# Reading a Binding Site Through p.-Style Changes: A Helical Minibinder on a Bacterial Synthase

A phenylalanine stands out on one helix of this target, a large aromatic ring in a mostly greasy surface. What should a binder place around it? The target is 2-succinyl-5-enolpyruvyl-6-hydroxy-3-cyclohexene-1-carboxylic-acid synthase from Flavobacteriaceae, an enzyme of menaquinone (vitamin K2) biosynthesis. The binder is an 85-residue helical minibinder.

Target sequence: MKIVEACFTFAIMLSDILHAQQVLLLFKKRGVQHIVISPGSRNAPLTISFTNDSFFKCYSIVDERCASHFAMGIAQQLKQPVAVVCTSGSALLNYYPAVTEAFYSEIPLIVLSADRPPHKIDIGDGQTIRQQHVYANHILYDTHLEMINSLDDQEAMATNERLINKAINVAITNHGPVHINVPLKNRSTIR

Starting binder: GPSMKEVARRAMSAVFETLEAVEKLRKAGKKVSADDALALVKKYAKKNGFSDKAIAEADKVPKPDGFTIDYMHEMMLKIVFKELQ

Backbone model:
Amino acid sequence: MKIVEACFTFAIMLSDILHAQQVLLLFKKRGVQHIVISPGSRNAPLTISFTNDSFFKCYSIVDERCASHFAMGIAQQLKQPVAVVCTSGSALLNYYPAVTEAFYSEIPLIVLSADRPPHKIDIGDGQTIRQQHVYANHILYDTHLEMINSLDDQEAMATNERLINKAINVAITNHGPVHINVPLKNRSTIR
Amino acid sequence: GPSMKEVARRAMSAVFETLEAVEKLRKAGKKVSADDALALVKKYAKKNGFSDKAIAEADKVPKPDGFTIDYMHEMMLKIVFKELQ
Repeated sequence: MKIVEACFTFAIMLSDILHAQQVLLLFKKRGVQHIVISPGSRNAPLTISFTNDSFFKCYSIVDERCASHFAMGIAQQLKQPVAVVCTSGSALLNYYPAVTEAFYSEIPLIVLSADRPPHKIDIGDGQTIRQQHVYANHILYDTHLEMINSLDDQEAMATNERLINKAINVAITNHGPVHINVPLKNRSTIR
Repeated sequence: GPSMKEVARRAMSAVFETLEAVEKLRKAGKKVSADDALALVKKYAKKNGFSDKAIAEADKVPKPDGFTIDYMHEMMLKIVFKELQ
């Protein structure tokens, strides 16, 4: 067995985890506690990170339409921002009715989506879509995070901190839906 | 707690040292069981400064029939997740 190959594979998985951990730490700092998750292979770094941190109250709902409406209900009842987390691909389209309702009903819904690396977008993979700006005119703010290419990429991490904080600020202060799109390098084997 | 950068450095060292130990045992003709793999991961995670609370998370990974790269990776990732909390 080749040690170098096994270490390289681990380093890739670890970088996705640390990228996801930055997102979680900022959500925690900003008090985004309720997380509704529709699990998939690409969002596993996010979903595992949320479920392994006792600060977060996680709800696992496989059907994305049900998940997004459930998240809106929590946000309305608690008067707090609530995040809904999906995997890459057409799963985001199933959130659109809930995003539209959150827009008009002024509900602070945070859509957190995993995406492919930029070089893998628009290459004809089945059931994939362009995720940036997918909600068009029914979103208060959307952002696409920079890829974290090394464990020491401080410039990208600083940029992502600013973008994530802005998205949360908009959802809270302007009372509506926002979208944070997170490129991750690998489909997770973490169970 | 430790920074994400420091945890990442510790995890990479623990993975590399665990793999070296497994390779040495196999070159000596020894079979590496899942229990051996768990013990090695715990040993090198502790050597690299992971807390006992985090190291205990490795016990939660279902044991395969013997050492696999995936099993080692899953154990180490659980340790990392706990250390970062």

All structures here are computed, and whether a change helps, hurts or leaves binding alone was likewise judged by computation, not measured.

The phenylalanine is the target's Phe10. Near it lie the target's Ile3, Ala6, Cys7, Met13 and Leu14; farther out come polar Gln21 and Asn52 and acidic Asp53 and Asp152. The starting binder covers this surface with its helices 1 and 4. Changes written with "p." are always in the binder, and each trial starts from the current lead, the best design so far.

## p.Phe67Asn + p.Ile69Leu + p.Lys78Glu

Phe67, in a loop of the binder, touches the target's Met1. Ile69, in helix 4, reaches Met1 and Ala6, while Lys78, farther along that helix, only grazes the target's Arg191. Classify the effect of the three changes on predicted interface affinity: enhancing, neutral, or detrimental?

Detrimental, by prediction, so the starting design remains the current lead. Asn67 has no steady contact with the target, Leu69 keeps both of its neighbors, and Glu78 still only grazes Arg191. Perhaps small, polar Asn is a poor stand-in for Phe beside Met1, but the trial can't separate the three.

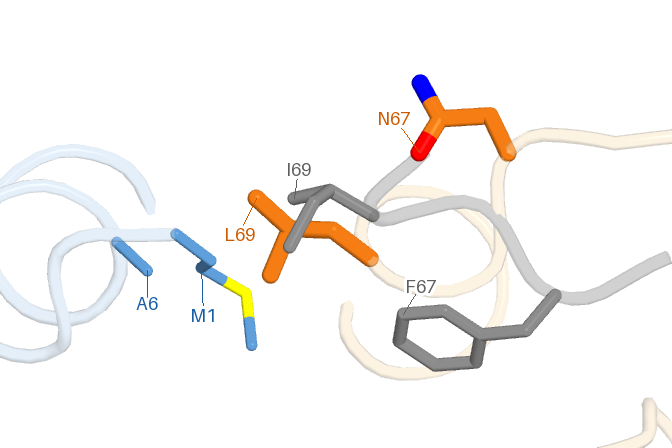
Close-up of p.Ile69Leu and p.Phe67Asn, with the old side chains gray, the new ones orange and the target's Met1 and Ala6 blue. Only one of the repeated predictions is pictured each time, with dashes for its possible hydrogen bonds; the text follows the consensus of the predictions, so the two can differ.

## p.His73Phe

His73 sits in the middle of helix 4. It hydrogen-bonds to the backbone of the target's Ala6 and lies against Ala6, Thr9, Phe10 and Met13. What's the effect of p.His73Phe on predicted binding to the target?

Positive. The variant is predicted to bind better and becomes the current lead. The hydrogen bond is gone, yet Phe73 touches the same four residues. A likely reason is that a nonpolar aromatic ring suits these largely greasy neighbors better than imidazole does.

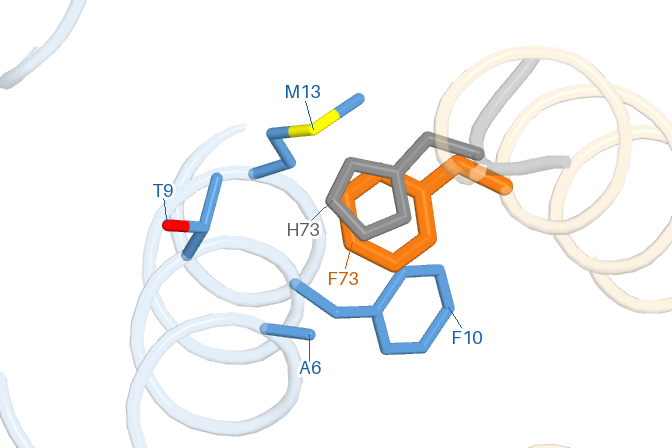
Close-up of p.His73Phe with the target's Ala6, Thr9, Phe10 and Met13.

## p.Ala11Arg + p.Lys78Met + p.Phe81Lys

Ala11, in helix 1, rests on the target's Phe10. In helix 4, Lys78 hydrogen-bonds to Asn52, and Phe81 lies against Ile17, Gln21, Ile48 and Ser49. If we make all three changes, do we lose predicted affinity?

Yes, the predicted affinity falls, and by a large margin; the current lead stays. The binder now settles on the target in a different way. Arg11 forms a salt bridge with the target's Glu101, while Met78 and Lys81 find no steady partner. Putting two positive charges where nonpolar side chains had been may have undone the original fit, though the share of each change is unknown.

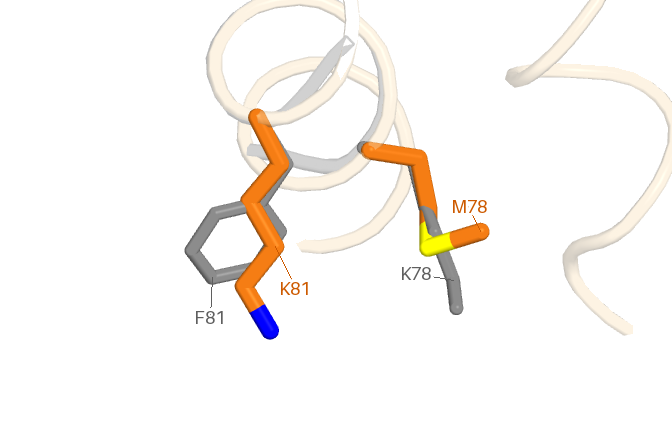
Close-up of p.Phe81Lys and p.Lys78Met, the old binder laid onto the new pose, with no target residue close enough to be drawn.

## p.Glu20Trp

Glu20 lies in helix 1 and only brushes the target's Ile3. Does the p.Glu20Trp variant retain less predicted affinity for the target than the current lead?

No, it is predicted to retain about the same, and the current lead is unchanged. Trp20 makes fuller contact with Ile3. That one extra nonpolar contact probably adds little at this spot.

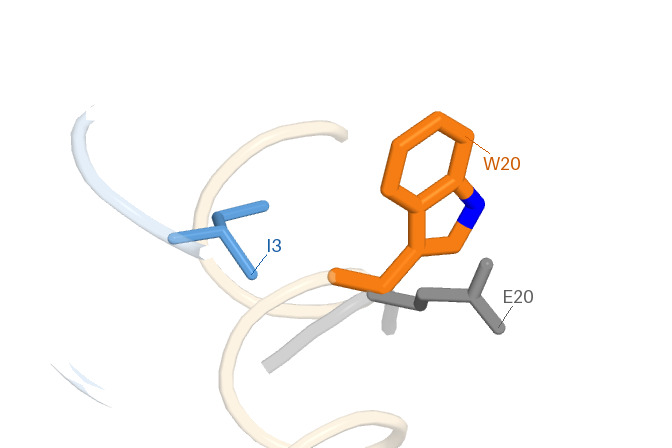
Close-up of p.Glu20Trp with the target's Ile3.

## p.Ala8Ile + p.Glu74Pro + p.Leu77Thr

Ala8, in helix 1, touches the target's Leu14 and Leu151. In helix 4, Glu74 meets Arg191, and Leu77 lies on Phe10 and Ile190. Classify the combined effect on predicted interface affinity: enhancing, neutral, or detrimental?

Strongly detrimental, the prediction says, and the current lead holds. Ile8 touches Leu18 and Leu151, Pro74 touches nothing steadily, and Thr77 has swapped its old partners for Ile17. Proline fits poorly inside a helix, which may contribute, but the three changes came together and the blame can't be assigned.

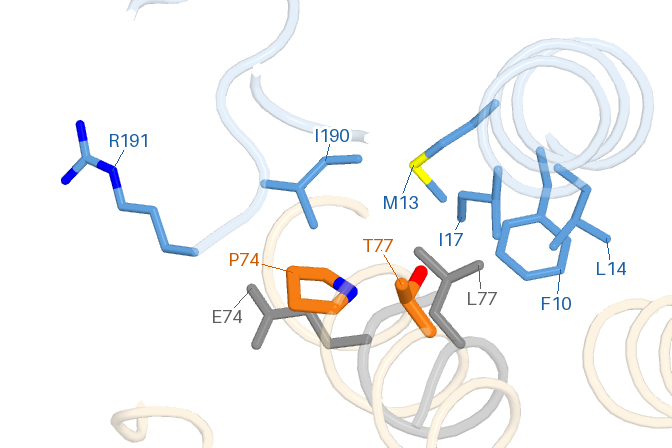
Close-up of p.Leu77Thr and p.Glu74Pro with the target's Phe10, Met13, Leu14, Ile17, Ile190 and Arg191.

## p.Val15Ile + p.Ile69His + p.Leu84Tyr

Val15, in helix 1, touches the target's Phe10. Ile69, in helix 4, touches Ala6, and Leu84, near the end of that helix, covers Gln21. What's the effect of this trio on predicted binding?

Negative: binding is predicted to weaken, and the current lead stays. Ile15 still meets Phe10, His69 moves to Met1, and Tyr84 merely skims Gln21. The more polar side chains at 69 and 84 may suit their places less well, but no single change is isolated.

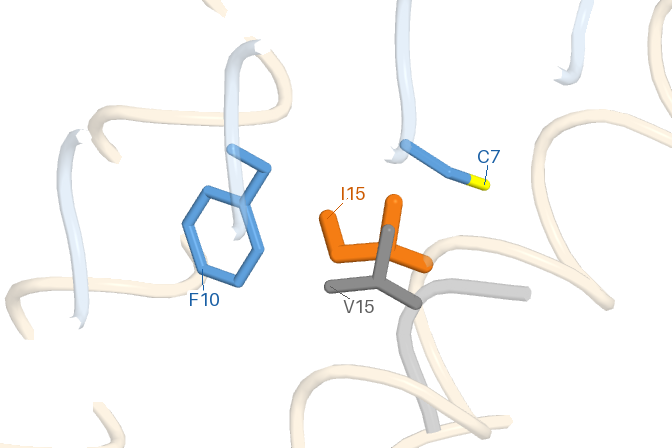
Close-up of p.Val15Ile with the target's Cys7 and Phe10.

## p.Lys78Arg + p.Val80Ala + p.Leu84Gln

All three sit in helix 4. Lys78 hydrogen-bonds to the target's Asn52, Val80 lies on Leu14, and Leu84 covers Gln21. If we make these changes, do we lose predicted affinity?

Yes, much of it, according to the prediction, and the current lead is kept. Arg78 and Gln84 make only glancing contact with their old partners, and Ala80 loses Leu14 altogether. The missing nonpolar bulk at 80 and 84 is a plausible cause, untested one change at a time.

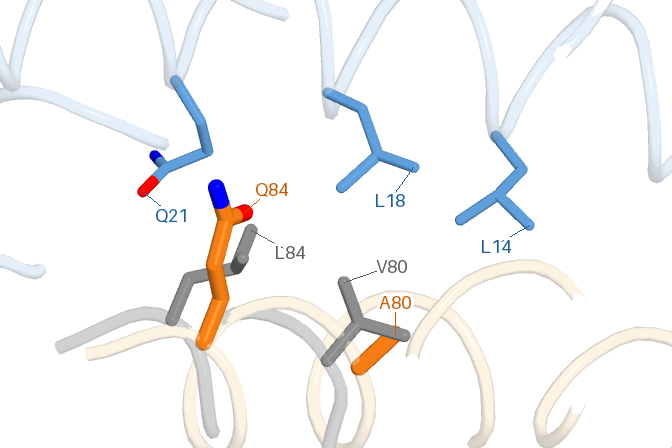
Close-up of p.Leu84Gln and p.Val80Ala with the target's Leu14, Leu18 and Gln21.

## p.Arg9Tyr

Arg9 belongs to helix 1 but has no steady contact with the target. Does the p.Arg9Tyr variant retain less predicted affinity than the current lead?

No, it is expected to hold about the same, so the current lead doesn't change. Tyr9 has no steady contact either. With the side chain off the interface, its identity probably matters little to binding.

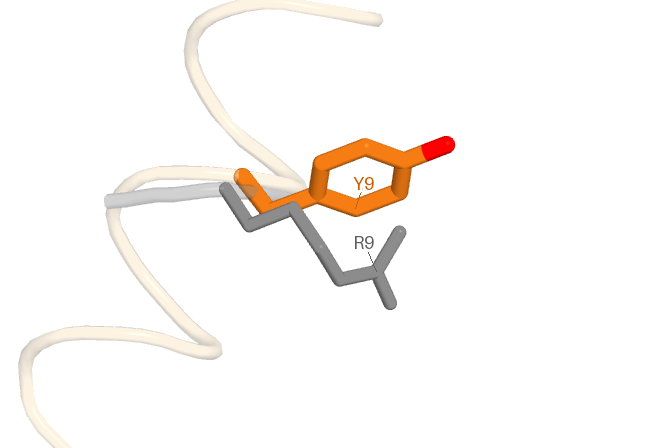
Close-up of p.Arg9Tyr, with no target residue close enough to be drawn.

## p.Phe81Ile

Phe81, in helix 4, spreads over the target's Ile17, Gln21, Ile48 and Ser49. Classify the effect of p.Phe81Ile on predicted interface affinity: enhancing, neutral, or detrimental?

Enhancing, by prediction, and this variant is the new current lead. Ile81 keeps only Ile17, while its neighbor Leu77 gains Met13 and Leu14. Perhaps a smaller nonpolar side chain lets the surrounding residues settle better.

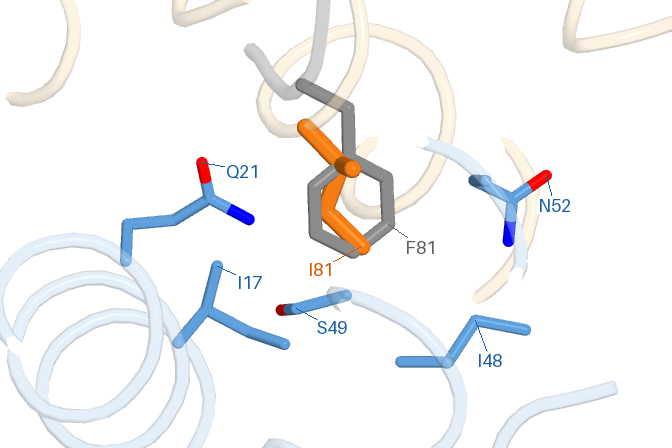
Close-up of p.Phe81Ile with the target's Ile17, Gln21, Ile48, Ser49 and Asn52.

## p.Phe16Lys

Phe16, in helix 1, touches the target's Ile3 and Cys7. What's the effect of p.Phe16Lys on predicted binding to the target?

Positive. Binding is predicted to improve, and the variant takes over as the current lead. Yet Lys16 touches only Cys7, so the contacts don't explain the gain.

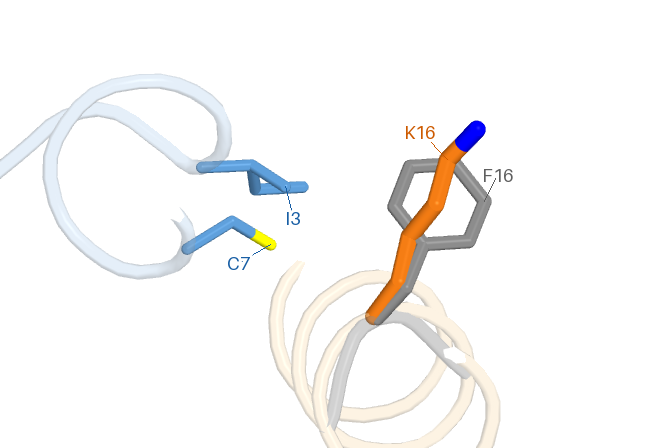
Close-up of p.Phe16Lys with the target's Ile3 and Cys7.

## p.Leu77Lys

Leu77, in helix 4, now lies among the target's Phe10, Met13, Leu14 and Ile190. If we make p.Leu77Lys, do we lose predicted affinity?

Yes, the predicted affinity falls, and the current lead remains. Lys77 touches Met13, Ile17 and Ile190 but no longer Phe10 or Leu14. A charged side chain is likely a poor match for such nonpolar surroundings.

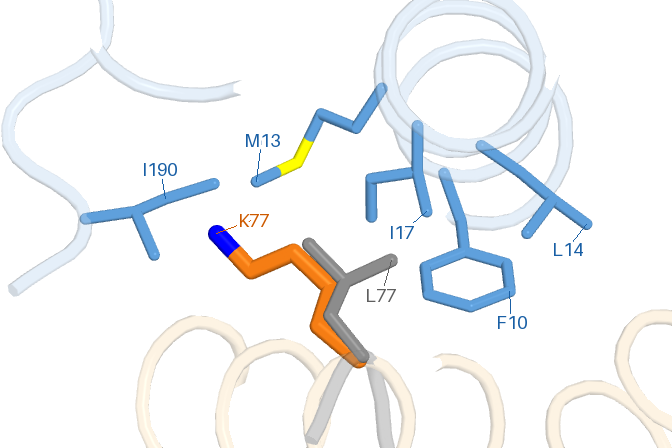
Close-up of p.Leu77Lys with the target's Phe10, Met13, Leu14, Ile17 and Ile190.

## p.Ile81Trp

Position 81 comes up again. Its Ile touches only the target's Ile17. Does the p.Ile81Trp variant retain less predicted affinity than the current lead?

Yes, it is predicted to retain less, and the current lead stands. This happens even though Trp81 reaches Ile17, Gln21, Pro45, Ile48 and Ser49. Large aromatic side chains may simply be too bulky here, which would also fit the earlier result with Phe.

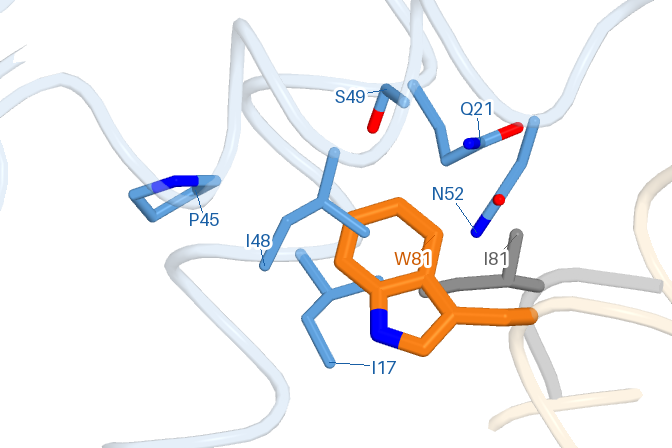
Close-up of p.Ile81Trp with the target's Ile17, Gln21, Pro45, Ile48, Ser49 and Asn52.

## p.Leu19Ala + p.Tyr71Phe + p.Lys78Met

Leu19, in helix 1, touches the target's Ile3. In helix 4, Tyr71 has no steady contact and Lys78 just grazes Asn52. Classify the joint effect on predicted interface affinity: enhancing, neutral, or detrimental?

Enhancing, the prediction says, and the triple variant becomes the current lead. Ala19 touches Met1 and Ile3, Phe71 still touches nothing, and Met78 skims Ile48 and Asn52. Val22 and Phe67 of the binder also gain Met1. Smaller Ala may let the binder close in around Met1, but the credit can't be divided among the three.

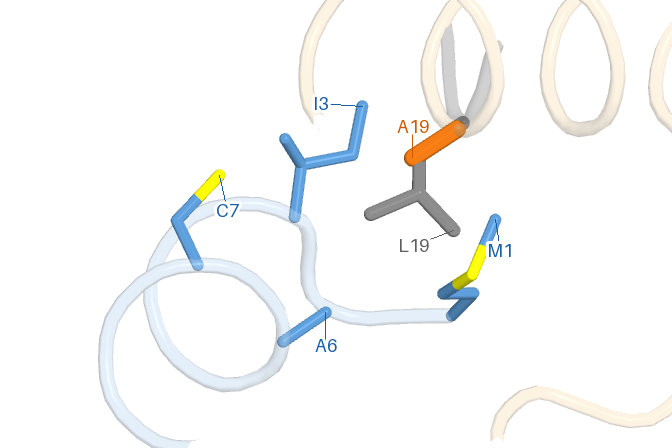
Close-up of p.Leu19Ala with the target's Met1, Ile3, Ala6 and Cys7.

## p.Phe67Trp

Phe67, in the loop before helix 4, touches the target's Met1. What's the effect of p.Phe67Trp on predicted binding?

Neutral, as far as the prediction can tell; the current lead stays. Trp67 loses its steady hold on Met1, as do Ala19 and Val22, while Ile69 gains Ala6. That gain may offset part of the loss.

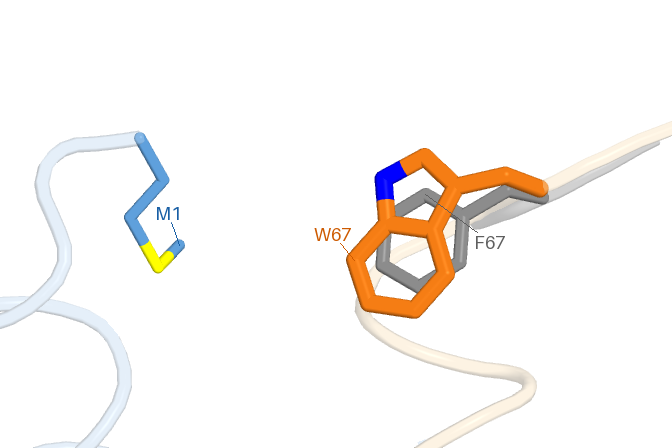
Close-up of p.Phe67Trp with the target's Met1.

## p.Ala8Met

Ala8, in helix 1, touches the target's Leu151. If we make p.Ala8Met, do we lose predicted affinity?

Yes, affinity is predicted to fall, and the current lead is retained. Met8 actually touches more: Leu14, Ile17, Leu18 and Leu151. Lys5 also gains a salt bridge with Asp152, so the contacts leave the result unexplained.

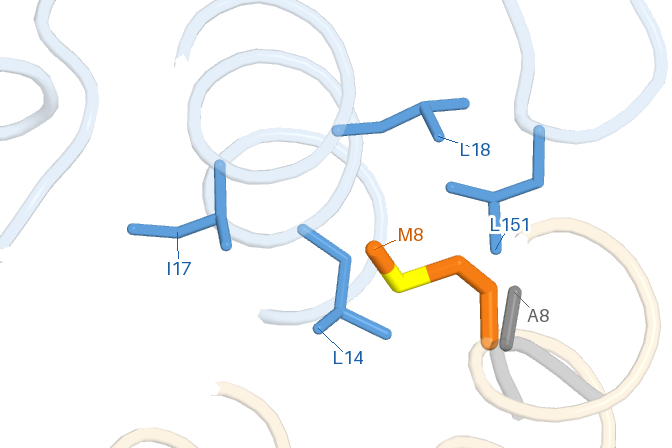
Close-up of p.Ala8Met with the target's Leu14, Ile17, Leu18 and Leu151.

## p.Glu20Gln

Glu20, in helix 1, now rests on the target's Ile3. Does the p.Glu20Gln variant retain less predicted affinity than the current lead?

No, it is predicted to keep about the same, and the current lead continues. Gln20 makes the same contact. Glu and Gln are close in size, and the negative charge seems to matter little here.

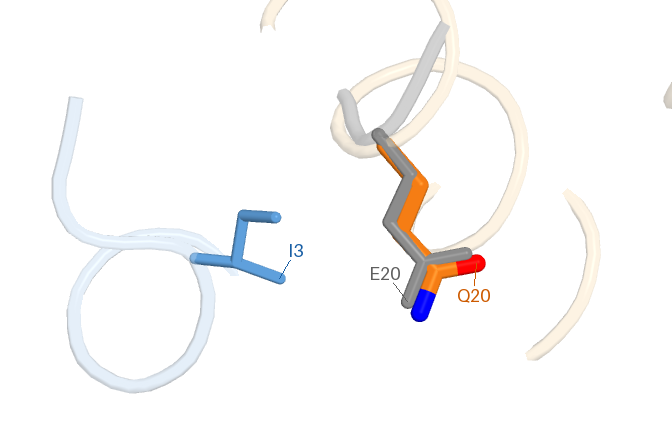
Close-up of p.Glu20Gln with the target's Ile3.

## p.Ala8Glu + p.Glu57Asp + p.Glu74Asp

Ala8 touches the target's Leu151, Glu57 in helix 3 grazes Asn52, and Glu74 in helix 4 has no steady contact. Classify the joint effect on predicted interface affinity: enhancing, neutral, or detrimental?

Neutral, by prediction, so the current lead is not replaced. Glu8 touches Leu14, Leu18 and Leu151, Asp57 touches nothing, and Asp74 meets Ile190. Lys5 gains a salt bridge with Asp152, which may offset the cost of a charge beside leucines.

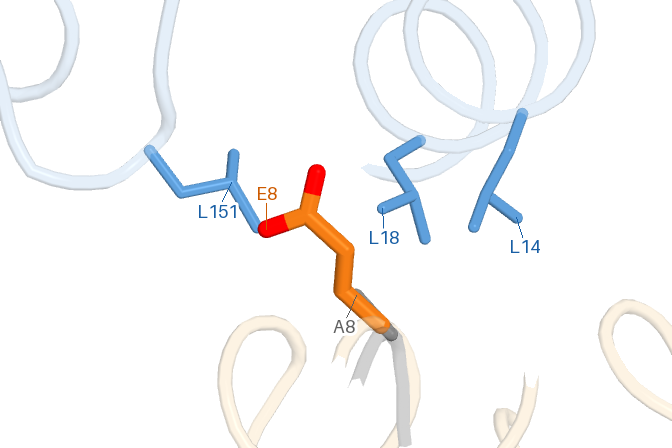
Close-up of p.Ala8Glu with the target's Leu14, Leu18 and Leu151.

## The design that remains

The overall best is the lead set by p.Leu19Ala + p.Tyr71Phe + p.Lys78Met, which also carries p.His73Phe, p.Phe81Ile and p.Phe16Lys. It is predicted to bind far better than the starting design, through a confidently modelled interface.

Final binder: GPSMKEVARRAMSAVKETAEAVEKLRKAGKKVSADDALALVKKYAKKNGFSDKAIAEADKVPKPDGFTIDFMFEMMLMIVIKELQ

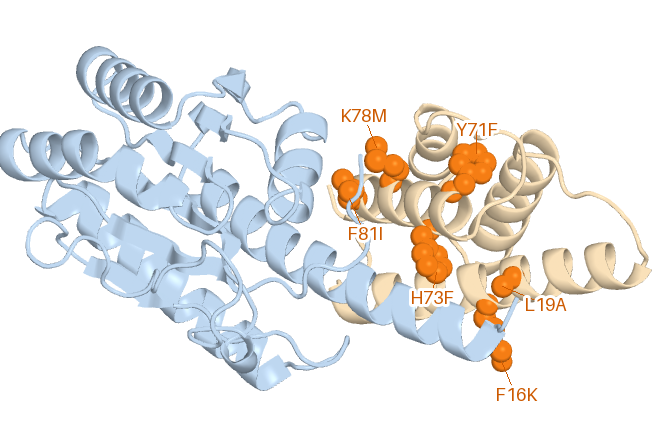
The whole final complex, target pale blue and binder pale orange, with the side chains that differ from the start as orange spheres.

## What this target wants from a binder

The predictions favor a nonpolar core around the target's Phe10, built from helices 1 and 4. Position 73 favors Phe over His. Position 77 favors Leu: Lys is worse alone, and Thr appears only in a losing combination. Position 81 favors compact Ile over Phe or Trp. Val80 and Leu84 look worth keeping, though their replacements were tested only in groups.

On helix 1, small Ala is the safest choice at position 8. Met is predicted to hurt there, while Glu was tolerated in a combination. Ala11 also looks worth keeping, on weaker evidence. Lys is favored over Phe at 16, so not every position touching the target needs a greasy side chain. Ala19 arrived with two other changes, so its own value is uncertain. Positions 9 and 20 tolerate the changes tried, and 67 accepts Trp.

What should a designer avoid? The predictions warn against a charge at position 77 and large aromatics at 81. They also warn against counting contacts as a measure of success: Trp81 and Met8 touch more of the target, yet are predicted to bind less well.